User: The target is a Bro-N domain-containing protein.

Target sequence: MDSNIKLFESKKIRTYWDEAEEKWYFSVVDVIEALTDSANPRDYWFKMKKRVVLEDGIELSTICRQLKLLAPDGKMRQTDCADVQSLFRIIQSIPSPKAEPFKQWLAKVGYERVQEIQDPSQGLDRARENWRKLFVT

Starting binder: DDLFDRMSPDDREAYEVVREAMEEHLENSPRLSREDRRLIRAMIRELDRMAYEEGGLNPEVFMYYVLQFALLV

The predicted pose of the binder on its target:
């Protein structure tokens, strides 16, 4: 078994490895729980799907894949999952201040072709400081 | 090592910021469980392996570590 697969099988964020596509899928509600202070991440995600339309007019539900994952009640349940690329797009649509440092990192590193880099250089220093606030208690 | 020096500036910055946050959390959080401390140290070790032995961040693995760490803080 690949060591990366073992790490992704962590009990904190549910994942699925698709051998045919050779890619990981991540439970979207678990990511929302990590990036928001919502007491009900499922409800948060449901409301997001109804309100958010991506830049190209695509709805969030169309970039997710439903996979059966183990739920807290011990049963396998259909769960909206996203690959890395789709997950980045979903995260950009999260309005929570807790997600902001991660969103700034994605805009700088994961979406380097996006032209926000042309903005004033002080944005990078602010992104580094915001990252520290997220991970320092 | 030569691979670390070849990392893109964006990857290097992301690595340094996240690694520093993990180290600071280890130092400043006396209530972390033994398991959570071991997990954070393992993530730091894997970040170092990507930086020094692969010369870049694997986006899927790096994103997983960042999200997992966010759940611990």
């Amino acid at each position: 078994m690949d060591s990366n697969i073992k790490l992704f099988e962590s009990k904190k964020i549910r994942t699925y490895w698709d051998e045919a596509e050779e890619k990981w899928y991540f439970s979207v509600v678990d990511v929302i729980e990590a990036l928001t202070d919502s007491a009900n991440p499922r409800d948060y995600w449901f409301k997001m799907k109804k309100r958010v339309v991506l830049e190209d007019g695509i709805e969030l539900s169309t970039i997710c894949r439903q996979l059966k994952l183990l739920a807290p009640d011990g049963k396998m349940r259909q769960t909206d999952c996203a690959d890395v690329q789709s997950l980045f797009r979903i995260i950009q649509s999260i309005p929570s201040p807790k997600a902001e440092p991660f969103k700034q990192w994605l805009a700088k590193v994961g979406y380097e072709r996006v032209q926000e880099i042309q903005d004033p250089s002080q944005g990078l220093d602010r992104a580094r400081e915001n990252w520290r606030k997220l991970f320092v208690t | 090592d030569d691979l670390f020096d070849r990392m893109s500036p964006d990857d290097r910055e992301a690595y340094e910021v996240v690694r520093e946050a993990m180290e600071e959390h280890l130092e400043n959080s006396p209530r972390l469980s033994r398991e959570d401390r071991r997990l954070i140290r393992a993530m730091i070790r894997e970040l170092d392996r990507m930086a020094y032995e692969e010369g870049g961040l694997n986006p899927e693995v790096f994103m997983y570590y960042v999200l997992q760490f966010a759940l611990l803080v």

Advisor: All structures and outcomes here are computed, and none is confirmed by experiment.

User: What does changing the binder's glutamate 60 to serine do?

Advisor: It underperforms in silico. Neither version has a reliable pose, so contacts offer no explanation.

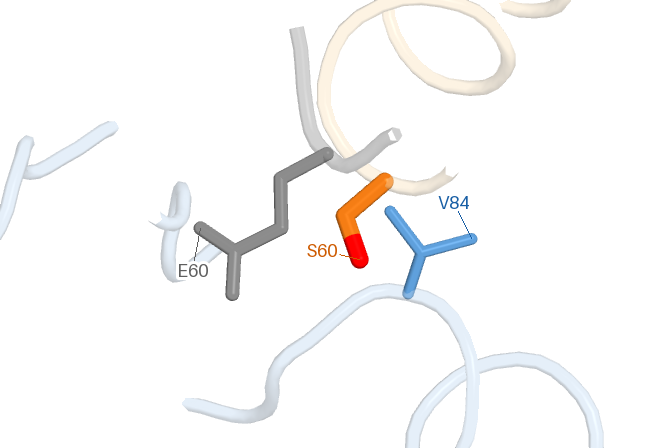
Glutamate 60 to serine near target Val84, with the old side chain gray, the new one orange and target residues blue. Throughout, dashed lines are the polar contacts of just the one model drawn; the description keeps to bonds found in a majority of the models.

User: What about glutamate 24 to aspartate, phenylalanine 69 to glutamate and alanine 70 to phenylalanine?

Advisor: This mutant is predicted to bind worse than the start, and its placement is equally unresolved.

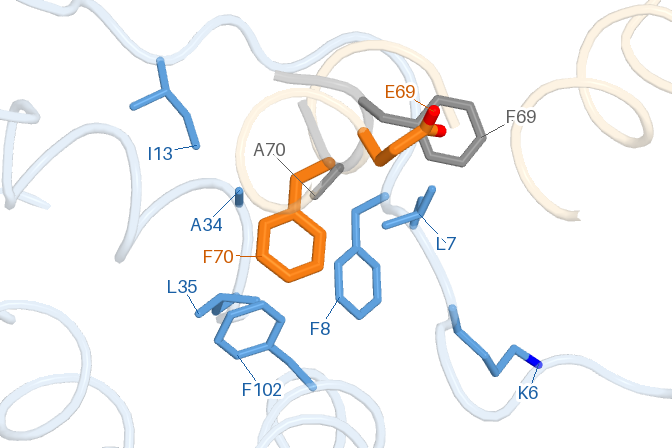
Phenylalanine 69 to glutamate and alanine 70 to phenylalanine, with target Phe8, Ile13 and Phe102.

User: And histidine 25 to tyrosine?

Advisor: That is predicted to impair binding, again with no trustworthy pose to interpret.

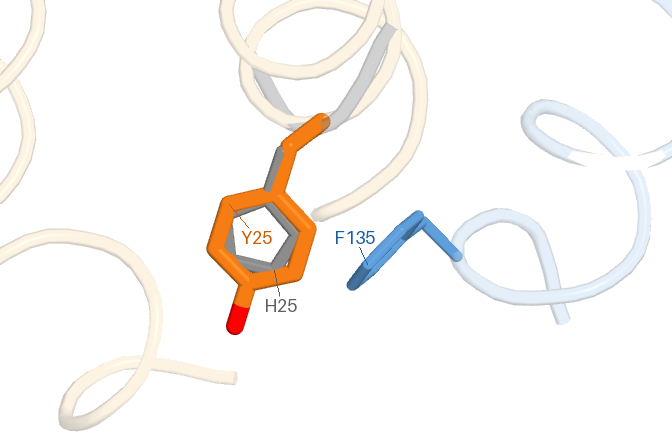
Histidine 25 to tyrosine near target Phe135.

User: Suppose we change aspartate 1 to serine, valine 61 to alanine and valine 66 to alanine?

Advisor: The mutant outperforms the start by far in silico and becomes the incumbent. A defined pose appears, with Ala61 against target Gly123, Ala66 against target Phe102 and Ser1 making no stable contact. Small, helix-friendly alanines may let the fourth helix sit closer, though no replacement is tested alone.

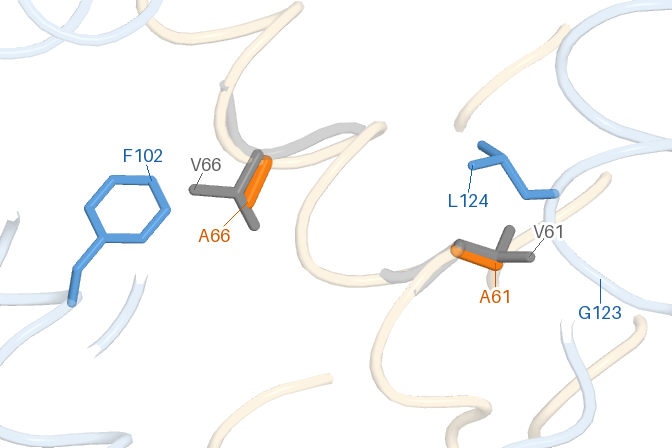
Valines 61 and 66 to alanine, with target Phe102, Gly123 and Leu124.

User: Asp10 rests against target Lys108. What about aspartate 10 to leucine?

Advisor: Binding is predicted to be worse. Leu10 adds contacts with target Glu112 and Ile117, but the pose shifts, breaking salt bridges from binder Asp11 to target Arg113 and binder Glu13 to target Lys108. Those losses may outweigh the added packing.

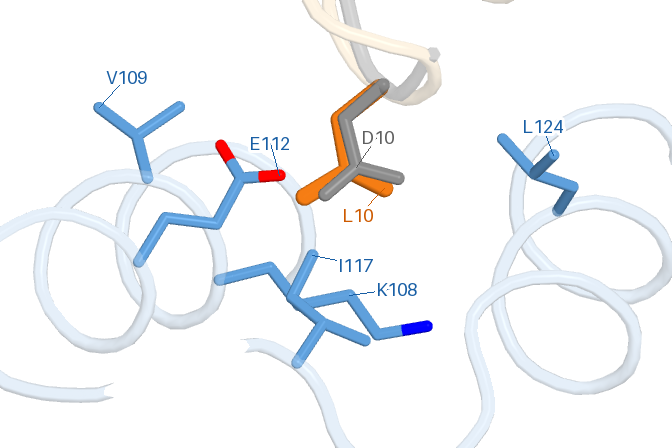
Aspartate 10 to leucine, with target Lys108, Glu112 and Ile117.

User: Next come arginine 38 to histidine, proline 59 to tryptophan and leucine 71 to tryptophan. Arg38 touches target Leu134, Pro59 target Ile117, and Leu71 target Lys11, Lys12, Ile13, Glu33 and Ala34.

Advisor: The combination is predicted to be severely damaging, leaving no reliable pose. The bulky tryptophans may not fit, but the blame cannot be divided.

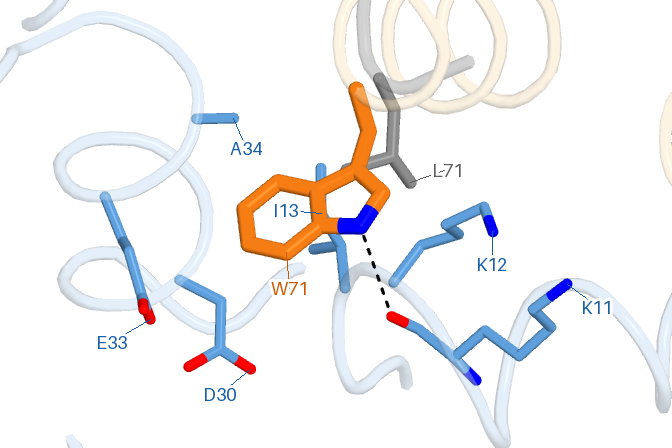
Leucine 71 to tryptophan, with target Lys12, Ile13, Glu33 and Ala34.

User: How about glutamate 54 to phenylalanine, glutamate 60 to aspartate and glutamine 68 to asparagine? Glu54 forms a salt bridge with target Arg126, and Glu60 touches target Trp24, Val84 and Pro120. Gln68 hydrogen-bonds to the target backbone at Lys11 and Ile13.

Advisor: These are predicted to improve binding, and all carry forward. Phe54 meets target Leu134, Asp60 keeps target Trp24, and Asn68 bonds to the target backbone at Lys12 and Ile13. The pose shifts, bringing binder Leu39, Met43 and Tyr64 onto target Phe8. Burying that ring may explain the group's gain.

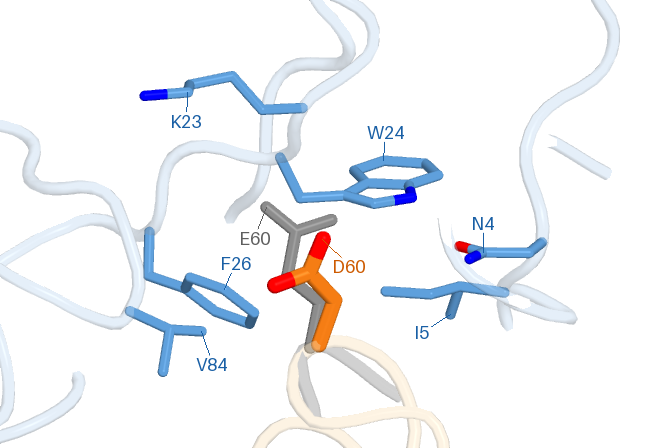
Glutamate 60 to aspartate, with target Trp24, Phe26 and Val84.

User: And asparagine 58 to glutamine, alanine 66 to lysine and alanine 70 to glutamate? Ala66 lies against target Phe102, Asn58 grazes target Phe135, and Ala70 brushes target Ala34 and Lys98.

Advisor: This mutant underperforms badly in silico, and its pose becomes uncertain. A charged lysine against an aromatic ring in a tight space is one plausible cause.

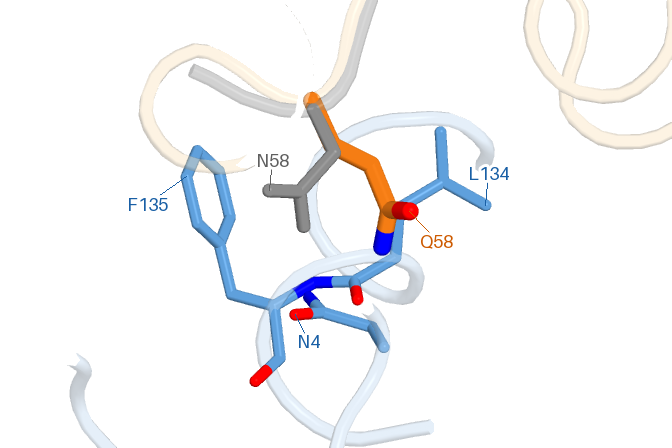
Asparagine 58 to glutamine, with target Asn4, Leu134 and Phe135.

User: Ala14 sits on target Trp105. What does alanine 14 to serine do?

Advisor: It is predicted to impair binding greatly, with no dependable pose. A hydroxyl probably suits this nonpolar spot poorly, and serine favors helices less than alanine does.

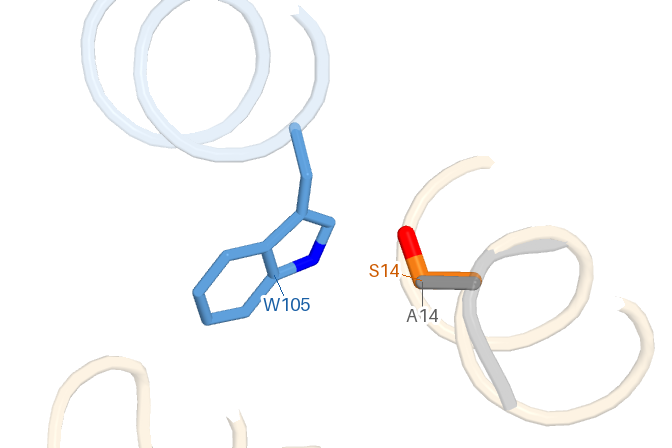
Alanine 14 to serine beside target Trp105.

User: Leu39 contacts target Phe8. What about leucine 39 to methionine?

Advisor: The replacement is predicted to be advantageous and joins the incumbent. Met39 keeps that contact, while binder Val17 gains target Arg132. Flexible, unbranched methionine may mold better around the ring.

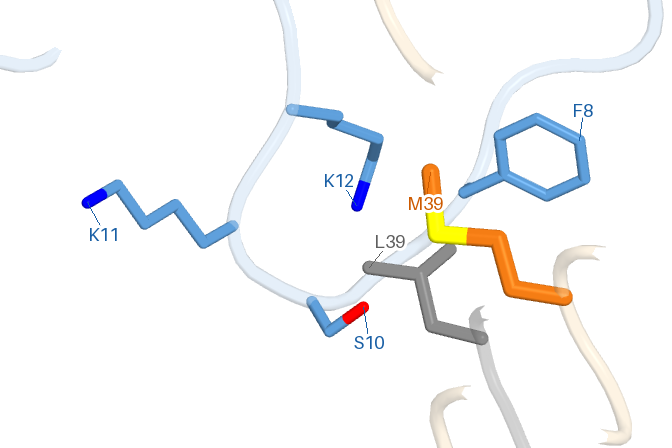
Leucine 39 to methionine, with target Phe8 and Ser10.

User: Now take alanine 14 to serine, methionine 39 to aspartate and leucine 71 to alanine. Ala14 touches target Trp105 and Trp131, Met39 target Phe8, and Leu71 target Lys12, Ile13, Glu33 and Ala34.

Advisor: Together they are predicted to bind worse. Ser14 hydrogen-bonds to target Trp105 and Asp39 to target Ser10, but both give up aromatic packing, and Ala71 loses target Ile13 and Glu33. The new bonds apparently cannot repay the lost nonpolar contact.

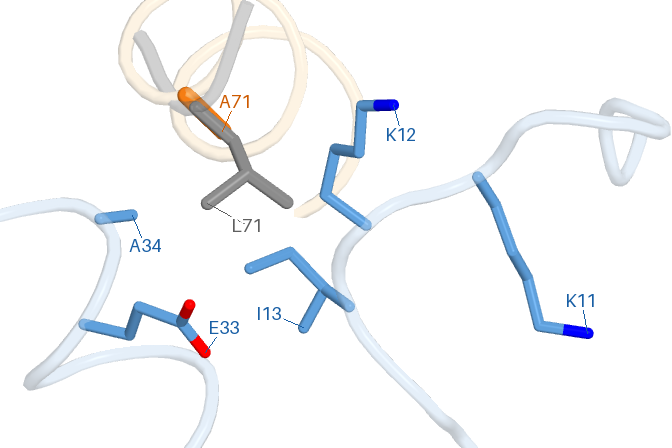
Leucine 71 to alanine, with target Lys12, Ile13, Glu33 and Ala34.

User: What of alanine 21 to leucine, phenylalanine 54 to isoleucine and alanine 70 to valine? Ala21 touches target Phe135, Phe54 now rests on target Met1, and Ala70 skims target Ala34, Lys98 and Phe135.

Advisor: Predicted binding is much worse. Val70 reaches target Leu35 and Phe102, but Leu21 and Ile54 make no lasting contact. The pose moves, and binder Glu13 loses its salt bridge to target Arg128. Added bulk at 21 or 70 may displace the helices.

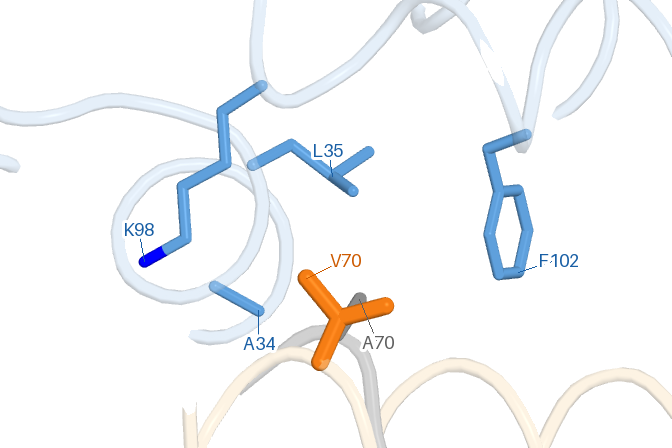
Alanine 70 to valine, with target Ala34, Leu35 and Phe102.

User: And proline 9 to glutamate, asparagine 58 to serine and leucine 71 to alanine? Pro9 touches target Leu124, Asn58 has no steady partner, and Leu71 sits as before.

Advisor: The mutant underperforms in silico. Neither Glu9 nor Ser58 holds onto the target, and Ala71 again loses target Ile13 and Glu33. Reduced hydrophobic packing is the likely cost.

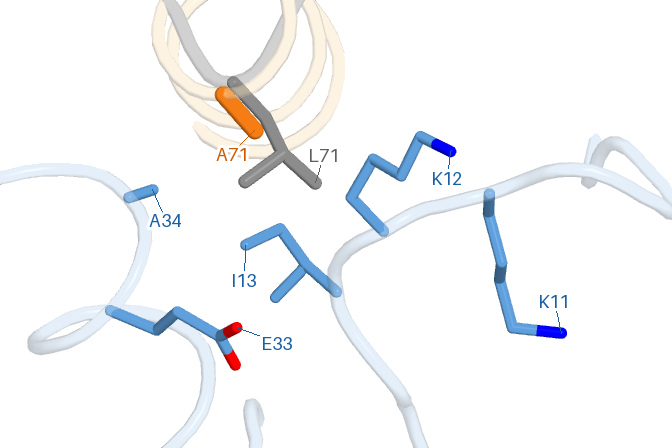
Leucine 71 to alanine, with target Lys11, Lys12, Ile13 and Ala34.

User: Consider aspartate 10 to phenylalanine, arginine 49 to tyrosine and leucine 67 to phenylalanine. Asp10 touches target Lys108, near the like-charged target Glu112. Arg49 grazes target Asn4 and Lys6, and Leu67 nestles among target Ile13, Val31, Leu35 and Phe102.

Advisor: These are predicted to be highly damaging. Phe10 meets target Glu112 and Arg113, Tyr49 has no stable contact, and Phe67 trades target Leu35 for Leu87 and Ile91. Binder Glu13 loses target Arg128 and approaches target Glu112, so repulsion may contribute.

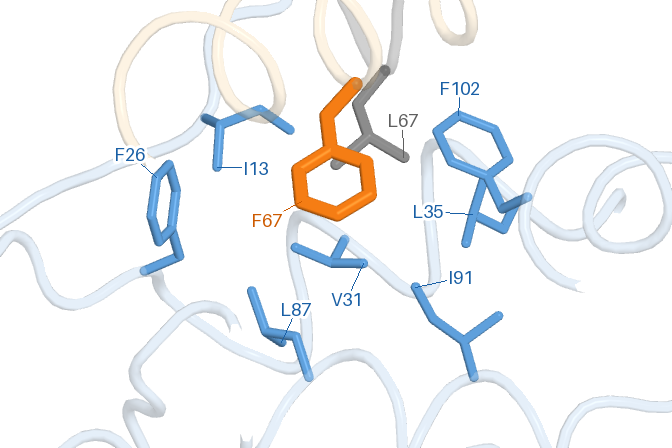
Leucine 67 to phenylalanine, with target Ile13, Val31, Leu87, Ile91 and Phe102.

User: Leu57, in a loop, leans on target Trp105. What about leucine 57 to glutamine?

Advisor: This alone is predicted to impair binding sharply, and the pose becomes unreliable. A polar amide is probably a poor cover for the indole ring.

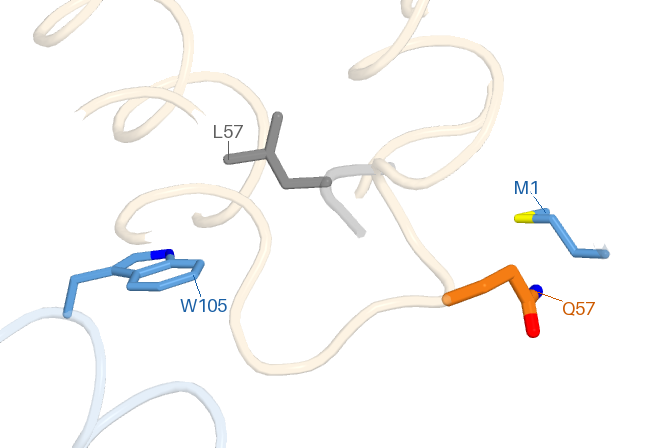
Leucine 57 to glutamine, with target Met1 and Trp105.

User: How do glutamate 13 to serine, glutamate 35 to lysine and phenylalanine 62 to threonine fare? Glu13 touches target Leu124 and pairs with target Arg128, Glu35 hydrogen-bonds to target Ser10, and Phe62 contacts target Trp105 and Trp131.

Advisor: They underperform heavily in silico, with no credible pose. Removing the ion pair or the aromatic packing could be responsible, as could reversing the charge at 35.

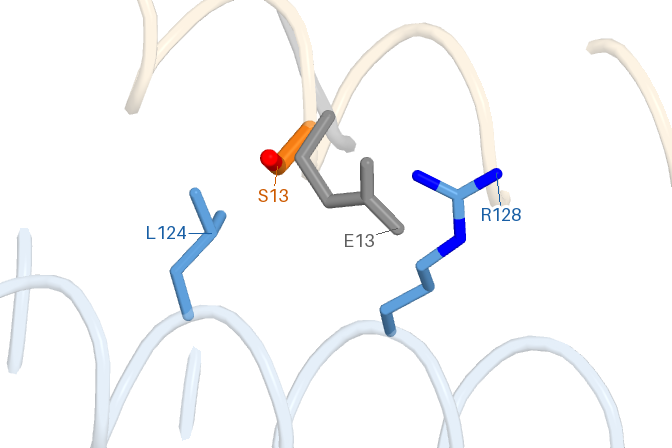
Glutamate 13 to serine, with target Leu124 and Arg128.

User: And glutamate 35 to leucine, phenylalanine 54 to serine and asparagine 58 to phenylalanine? Glu35 bonds to target Ser10, Phe54 touches target Met1, and Asn58 lacks a steady partner.

Advisor: The mutant is predicted to bind far worse and has no settled pose. Leucine cannot make the side-chain hydrogen bond and serine offers little packing, though neither effect is isolated.

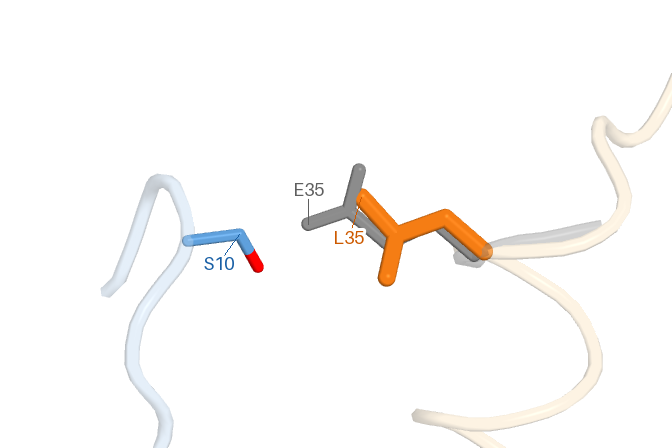
Glutamate 35 to leucine near target Ser10.

User: What about alanine 14 to serine alone in this incumbent, where Ala14 touches target Trp105 and Trp131?

Advisor: It is predicted to impair binding. Ser14 only brushes target Trp105, and binder Leu57 loses that ring. This again suggests a preference for a nonpolar side chain.

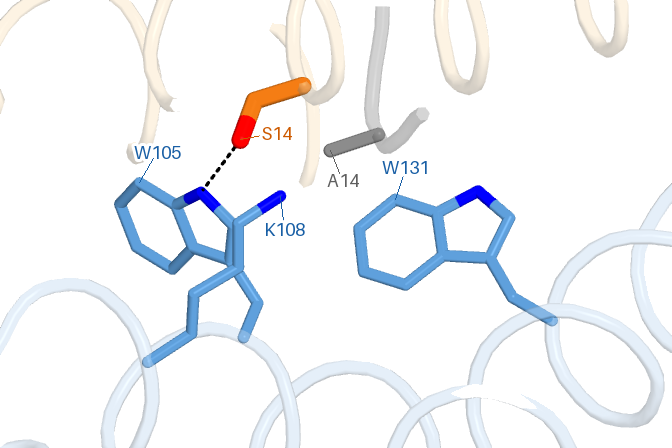
Alanine 14 to serine, with target Trp105, Lys108 and Trp131.

User: What about glutamate 13 to aspartate, alanine 61 to leucine and valine 73 to isoleucine? Glu13 pairs with target Arg128, Ala61 now touches target Ile5, and Val73 grazes target Phe135.

Advisor: This mutant underperforms in silico. Asp13 and Ile73 make no stable contact, and Leu61 meets target Met1 instead. Aspartate may be too short for the salt bridge, and leucine too large for its place.

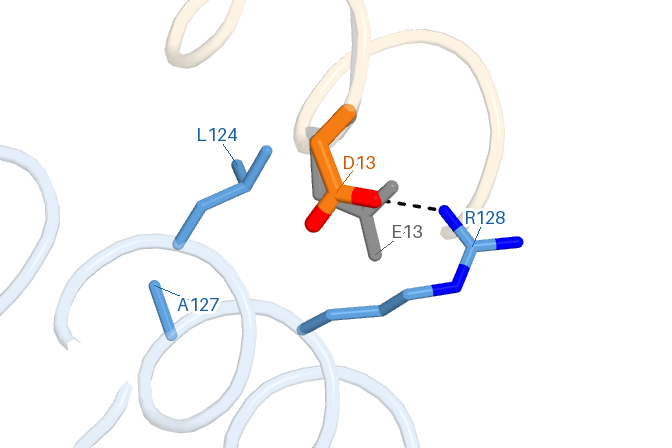
Glutamate 13 to aspartate, with target Leu124, Ala127 and Arg128.

User: Which design is best overall?

Advisor: The incumbent carrying Ser1, Met39, Phe54, Asp60, Ala61, Ala66 and Asn68, which is predicted to bind far better than the start.

Its sequence: SDLFDRMSPDDREAYEVVREAMEEHLENSPRLSREDRRMIRAMIRELDRMAYEFGGLNPDAFMYYALNFALLV

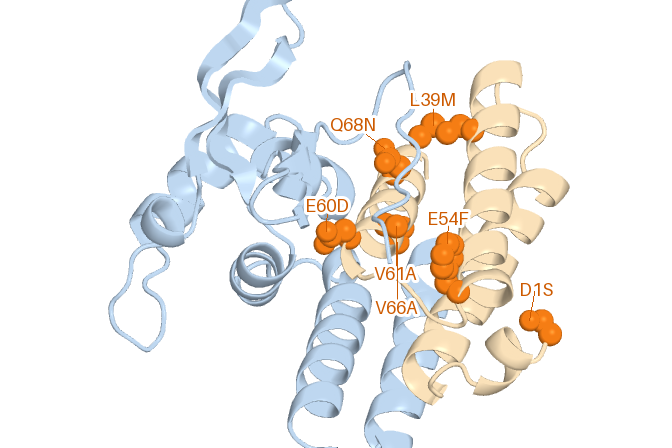
The whole final complex, with the target pale blue, the binder pale orange and side chains differing from the start as orange spheres.

User: What does this target want from a binder?

Advisor: The predictions favor nonpolar cover for its aromatic rings. Binder Ala14, Leu57 and Phe62 cover target Trp105, while binder Met39, Met43, Tyr64 and Tyr65 surround target Phe8. The fourth helix carries much of the interface, with Met63, Ala66 and Leu67 on target Phe102, and Tyr64, Leu67 and Leu71 on target Ile13.

The favored polar contacts are binder Glu13 with target Arg128, Glu35 with target Ser10, and Asp60 and Asn68 with the target backbone.

The predictions argue against polar residues at binder positions 14 and 57. Less directly, since these replacements come in groups, they favor keeping 21, 61, 66 and 70 small, and disfavor shortening Glu13 or Leu71 or putting a charge at 39.